# Fitting a minibinder around a phenylalanine on a Frankia protein

A phenylalanine sits on a short helix of DNA recombination-mediator protein A from Frankia, in a patch that also offers prolines, leucines and glycine-rich loops. That patch is the site for our 79-residue minibinder.

The target, possibly one domain of the full protein: MVIVGVTGHRGLTGDQARYVAAQARRLLTPLADTGFAGITCLAEGADTVFADVVLALGGRLISVIPSDGYRDFQPAAHRRDFDRLLRCSAEVRRQDRPAPDLASLMAASRALVDASDRIIAVWDGLPARGYGGTADVVDYARLRRRPVQIIWPAGAVRRPAGPGAEAGRPPPAG

The starting binder: MSEFEKDAKELKGILEFYGYYGLNPDYLIKQMKKFAKKYGLESVKEVYEEIREEAEDEEQREALEELWEEFKEAVEESQ

Every structure here is computed, and every verdict on binding is read from those predictions, with nothing measured.

The phenylalanine is the target's Phe73. At the start, the binder surrounds it with Ile14, Phe17 and Tyr18 from helix 1, Leu23 and Asn24 from the next loop, and Tyr27 from helix 2. Helix 1 also lies along the target's Ala99 to Leu102. A script chooses the swaps, which are all in the binder, and each mutant is compared with the parent, the best design so far.

## Phe17Tyr/Gly19Glu

Set against the parent, Phe17Tyr/Gly19Glu is indistinguishable in predicted binding. Tyr17 keeps the old ring's contacts with the target's Phe73, Pro100, Asp101, Leu102 and Leu105, and adds a hydrogen bond to Arg10. Glu19 only grazes the target's Pro163 and Gly164. A new hydrogen bond may gain little when both partners give up water to form it. The parent stays.

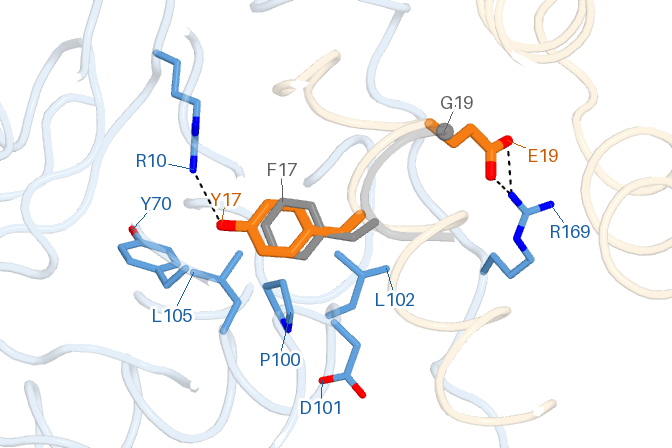
Phe17Tyr/Gly19Glu near the target's Arg10, Pro100 and Leu102, with old side chains gray, new ones orange and target residues blue. The close-ups each come from a single predicted structure, whose polar contacts are dashed; only those that persist from model to model count as bonds in the text.

## Tyr21Gln

The modelled interface after Tyr21Gln is plausibly far less stable. The binder's Tyr21 rests against the target's Leu102, and with glutamine there the binder cannot be placed reliably. A flexible, polar amide is probably a poor substitute for a broad ring beside a leucine. The swap is dropped.

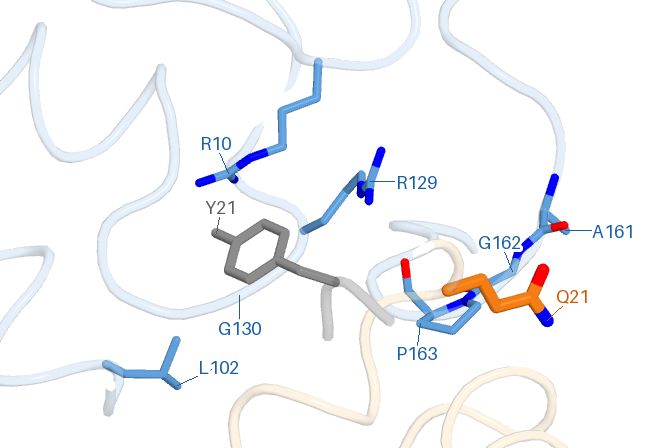
Tyr21Gln laid onto the parent's pose, near the target's Arg10, Leu102 and Arg129.

## Tyr21His/Tyr27Ile

Tyr21His/Tyr27Ile is expected to weaken binding greatly. In the parent, Tyr21 meets the target's Leu102, while Tyr27 spans Gly69, Asp72, Phe73 and Pro100. The mutant has no dependable pose and is discarded. Histidine is smaller and more polar than tyrosine, and isoleucine lacks a flat face, so either could be responsible.

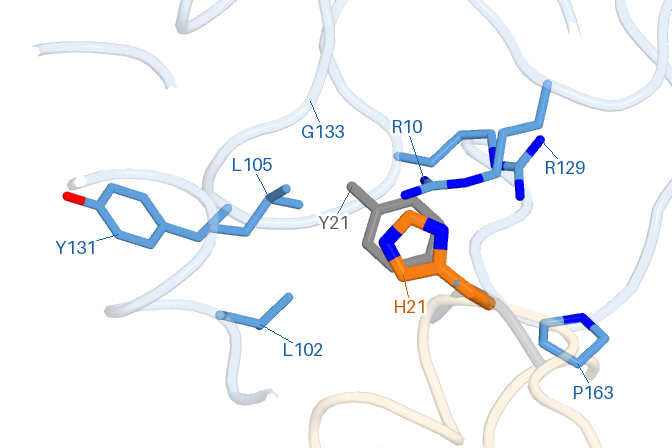
Tyr21His laid onto the parent's pose, near the target's Arg10, Leu102 and Leu105.

## Ile14His/Phe17Leu

Compared with the parent, Ile14His/Phe17Leu is far inferior in predicted binding. The binder's Ile14 and Phe17 both lean on the target's Phe73 and Pro100, and changing them together leaves the pose uncertain. Histidine brings polarity to a greasy spot, and leucine may fit less well than the ring. The two effects cannot be separated, and neither swap is kept.

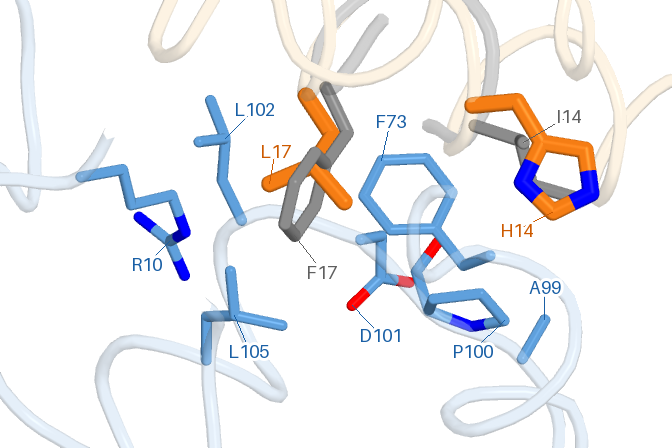
Ile14His/Phe17Leu beside the target's Phe73, Ala99, Pro100 and Leu102.

## Phe17Met/Tyr21Leu

After Phe17Met/Tyr21Leu, the computed interface is plausibly much less stable. Both original rings touch the target's Leu102, and without them no trustworthy pose emerges. The replacements are hydrophobic too, so greasiness alone seems insufficient, though this mutant cannot say which ring is missed. The parent carries on.

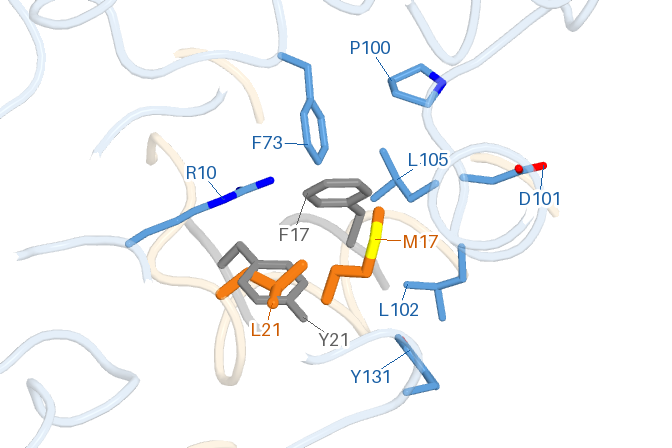
Phe17Met/Tyr21Leu near the target's Phe73, Leu102 and Leu105.

## Tyr27Ala

Tyr27Ala is expected to weaken binding sharply. A methyl group cannot cover the surface that tyrosine spans, from the target's Gly69, Asp72 and Phe73 across to Pro100, and the binder no longer settles into a clear position. With only one swap, the loss can be traced to Tyr27, which stays.

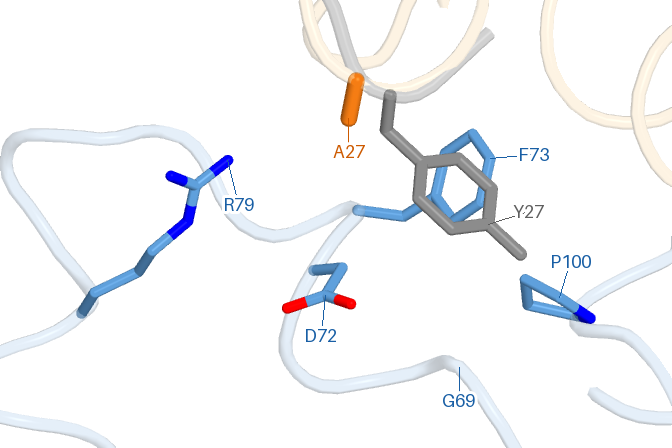
Tyr27Ala opposite the target's Gly69, Asp72, Phe73 and Pro100.

## Glu59Asp

Glu59Asp and the parent are about equal in predicted binding. Glu59, on the binder's helix 4, lies against the target's Ala161, whereas the shorter aspartate just brushes Pro160 and Ala161. The binder's Tyr18 also picks up the target's Pro163. These small trades seem to matter little, and Glu59 remains.

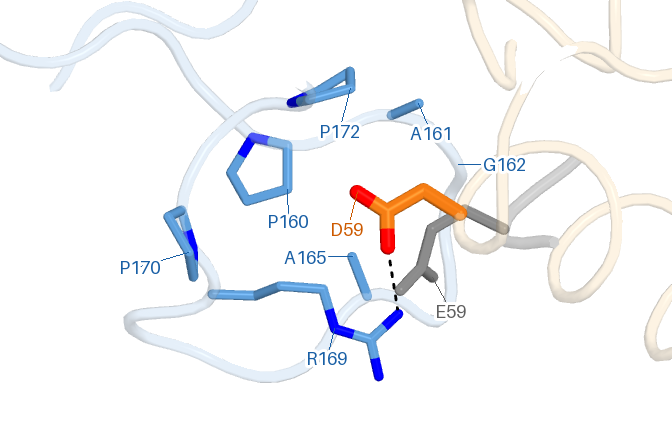
Glu59Asp near the target's Pro160, Ala161 and Gly162.

## Tyr20Met

The modelled interface after Tyr20Met is plausibly more stable. Tyr20 touches the target's Leu102, Arg129 and Gly130. Methionine keeps Leu102 and Gly130, and its backbone forms a hydrogen bond with that of Gly162, although the binder's Tyr21 slips away from Leu102. A slimmer side chain may fit more easily against the target's loops. This mutant becomes the parent.

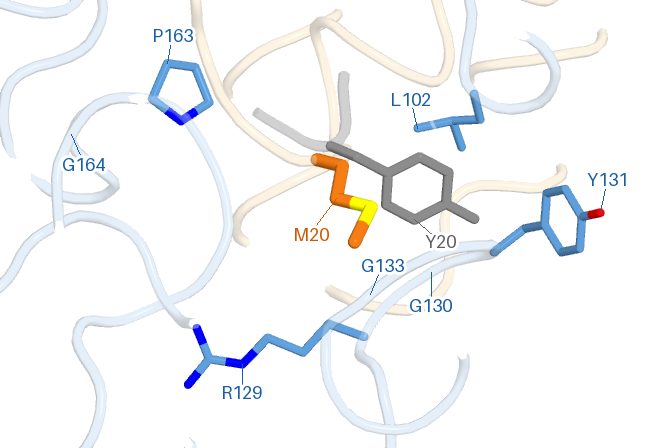
Tyr20Met beside the target's Leu102, Arg129 and Gly130.

## Asn24Gly

Asn24Gly is expected to weaken binding severely. The binder's Asn24 hydrogen-bonds to the backbone of the target's Asp72, and meets Phe73 through both packing and a backbone-to-backbone hydrogen bond. With glycine, the pose becomes unreliable. Removing the side chain probably costs an anchor and loosens the loop as well. Asn24 is retained.

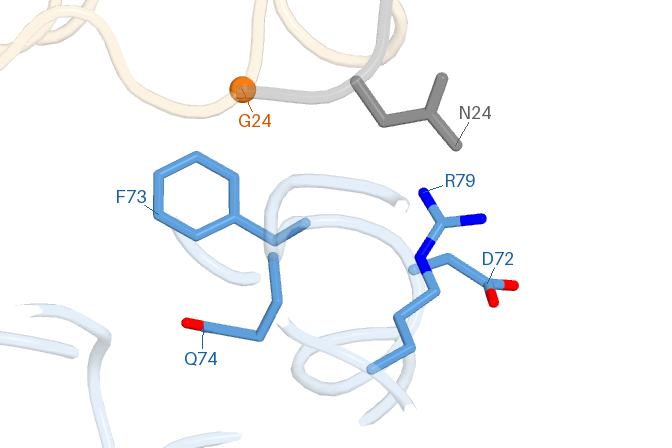
Asn24Gly next to the target's Asp72, Phe73 and Gln74.

## Ile14Met/Ala63Asn

Set against the parent, Ile14Met/Ala63Asn is superior in predicted binding. Met14 keeps isoleucine's contacts with the target's Ala99 and Pro100 but gives up Phe73. On helix 4, Ala63 rests on the target's Pro163, while Asn63 only skims the surrounding loop.

The new contacts appear elsewhere: the binder's Phe17 reaches the target's Tyr70, Leu28 meets Phe73, and Glu59 forms a salt bridge with Arg129. The gain may come from this resettling, and neither swap can claim it alone. Both go forward.

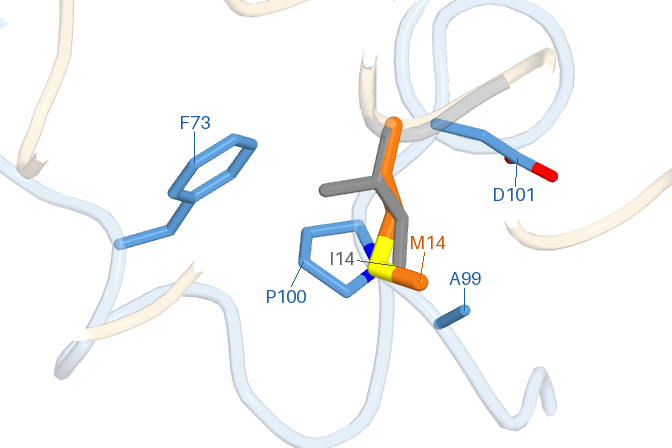
Ile14Met beside the target's Phe73, Ala99 and Pro100.

## Phe17Met/Trp68Tyr

With Phe17Met/Trp68Tyr, the computed interface is plausibly more stable. Met17 holds on to the target's Phe73, Asp101 and Leu102 but lets go of Tyr70, Pro100 and Leu105, and the binder's Tyr21 now reaches Leu105. Position 68 makes no lasting target contact with either ring, so the contacts do not clearly explain the gain. Both swaps are kept.

Met17 is evidently acceptable here. That casts suspicion on Tyr21Leu in the earlier pairing, although the parent has changed since then.

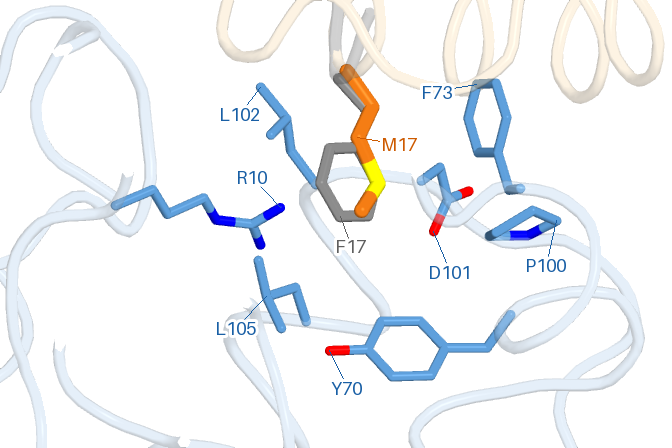
Phe17Met among the target's Tyr70, Phe73, Leu102 and Leu105.

## Met20Val/Leu23Gly

Met20Val/Leu23Gly is expected to improve binding. Valine keeps the target's Leu102 and Gly130 but loses Arg129, which Met20 touches in the current parent. Leu23 presses on the target's Phe73 and Pro75, whereas glycine hardly reaches them.

The pose shifts: the binder's Tyr21 regains Leu102, and Asn24 stops packing against Phe73 while keeping its hydrogen bonds. Trimming these side chains may let the binder seat itself better, though their separate effects are unknown. This mutant is the new parent.

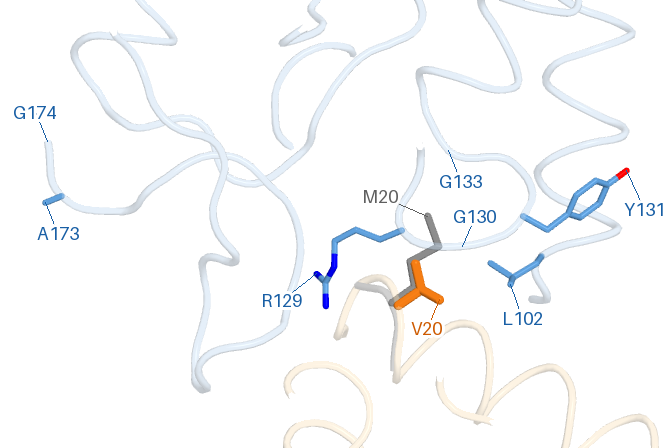
Met20Val near the target's Leu102, Arg129 and Gly130.

## Lys33Met/Glu66Asp

Beside the parent, Lys33Met/Glu66Asp shows no clear difference in predicted binding. Binder position 33 has no persistent target contact before or after, and shortening Glu66 removes only a faint touch on the target's Gly164. Both positions appear peripheral, and the parent is unchanged.

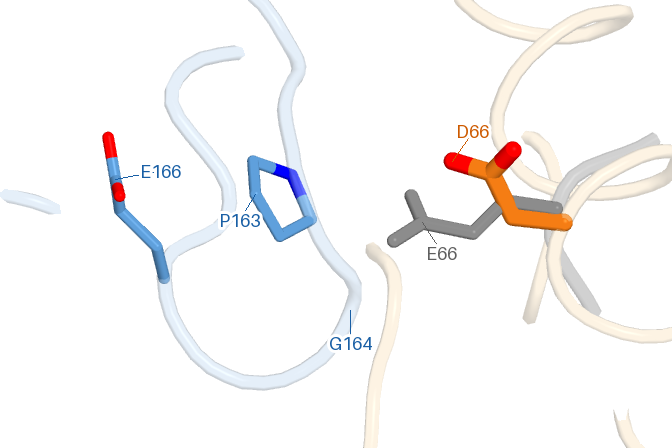
Glu66Asp near the target's Pro163, Gly164 and Glu166.

## Glu59Asp/Glu62Lys

The modelled interface after Glu59Asp/Glu62Lys is plausibly as stable as before. Asp59 loses glutamate's salt bridge to the target's Arg129, making only glancing contact with it, Pro160 and Ala161. Binder position 62 stays clear of the target with either charge. The bridge therefore looks dispensable, perhaps because water competes for both charges. Neither swap is adopted.

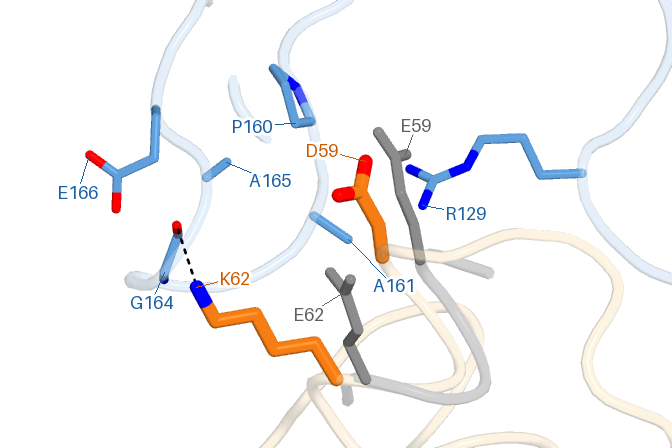
Glu59Asp/Glu62Lys near the target's Arg129, Pro160 and Ala161.

## Met14Phe/Glu66Met

Met14Phe/Glu66Met is expected to weaken binding greatly. Phe14 touches the target's Ala99 and Pro100 just as methionine does, and Met66 loses the slight contact with Gly164. The binder's Asn24 packs against Phe73 again, but Tyr27 loses the target's Gly69. A rigid ring at 14 might nudge the binder out of position, though these modest changes hardly explain so large a drop. The parent stays.

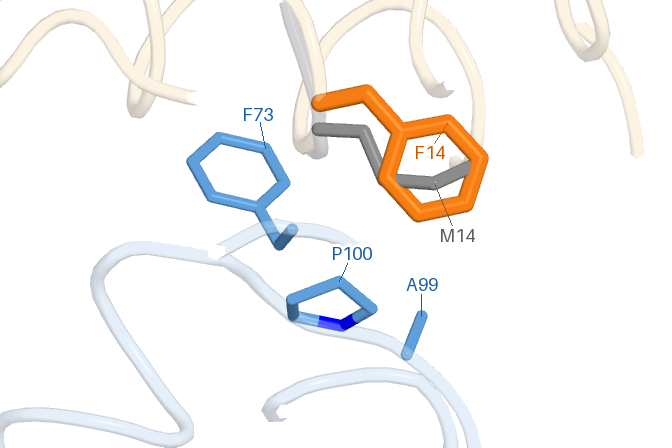
Met14Phe beside the target's Phe73, Ala99 and Pro100.

## Glu10Met/Met14Phe

Set against the parent, Glu10Met/Met14Phe is inferior in predicted binding. Met10 adds the target's Pro98 to glutamate's contact with Ala99, and Phe14 keeps Ala99 and Pro100. Once again, the binder's Tyr27 comes away from Gly69. Both Phe14 mutants share that loss and a poorer result, which implicates the ring, although it is never tested alone. These swaps are set aside.

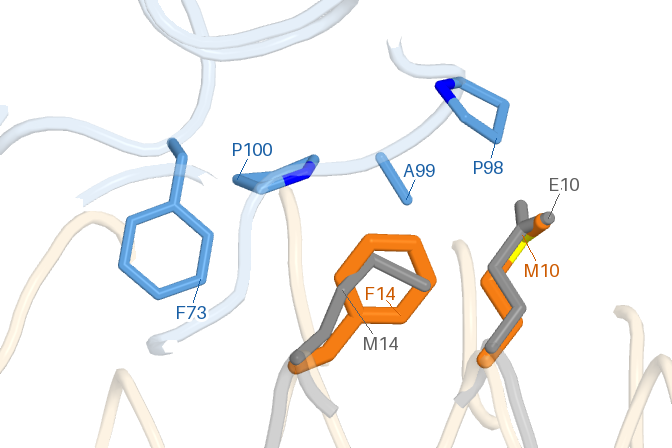
Glu10Met/Met14Phe along the target's Pro98, Ala99 and Pro100, with Phe73 nearby.

## Gly13Leu/Tyr27Ala

After Gly13Leu/Tyr27Ala, the computed interface is plausibly far less stable. The binder's Gly13 lies just within reach of the target's Pro100 and Asp101, and Tyr27 still covers Gly69, Asp72, Phe73 and Pro100. The mutant yields no convincing pose and is rejected. Leucine could crowd the target, but Tyr27Ala alone had the same effect earlier, so little can be concluded about position 13.

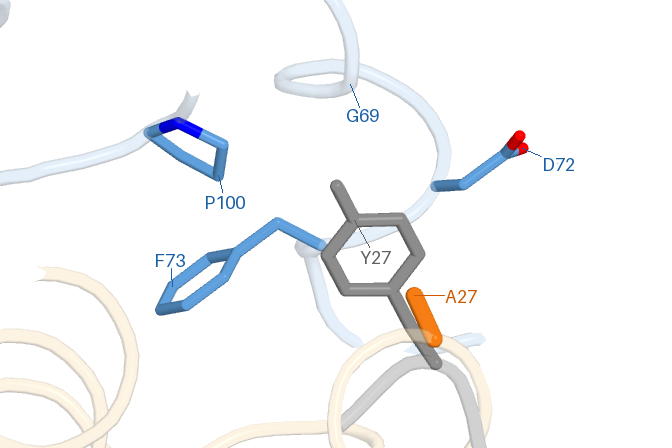
Tyr27Ala laid onto the parent's pose, facing the target's Gly69, Asp72, Phe73 and Pro100.

## The resulting design

The best design overall is the Met20Val/Leu23Gly mutant, which differs from the start by Ile14Met/Phe17Met/Tyr20Val/Leu23Gly/Ala63Asn/Trp68Tyr. Its predicted binding is far better than the starting binder's, and its interface is modelled with confidence.

Its sequence: MSEFEKDAKELKGMLEMYGVYGGNPDYLIKQMKKFAKKYGLESVKEVYEEIREEAEDEEQRENLEELYEEFKEAVEESQ

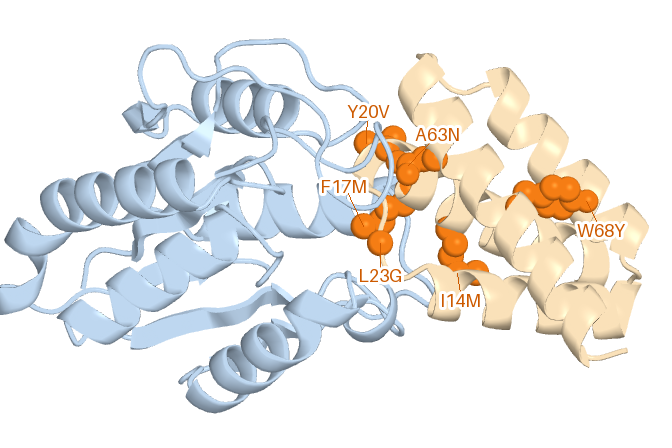
The final complex, with the target pale blue, the binder pale orange and side chains that differ from the start as orange spheres.

## What this target wants

The predictions favor keeping Tyr21, Asn24 and Tyr27, the binder residues whose importance is shown by single swaps. Tyr21 offers a broad ring to the target's Arg10, Leu102 and Leu105. Asn24 supplies a small polar side chain and hydrogen-bonds with the backbone at Asp72 and Phe73. Tyr27 lays its ring across Gly69, Asp72, Phe73 and Pro100, while the binder's Tyr18 and Leu28 add further cover for Phe73.

Around these anchors, the models favor nonpolar side chains of modest bulk: methionine at 14 against the target's Ala99 and Pro100, methionine at 17 between Phe73 and Leu102, and valine at 20 beside Leu102 and Gly130. Position 17 also accepts phenylalanine or tyrosine, and 23 can be as small as glycine. Most of these preferences come from paired swaps and are less certain. Helix 4 reaches the target's Arg129 through Glu59 and Gln60, but the salt bridge from Glu59 appears optional.

The predictions argue against replacing the tyrosine at 21 or 27 with something smaller, stripping the side chain from 24 and, more tentatively, putting a ring at 14. Extra contacts are no guarantee either, since on this target a smaller side chain can touch less and still belong to the design with better predicted binding.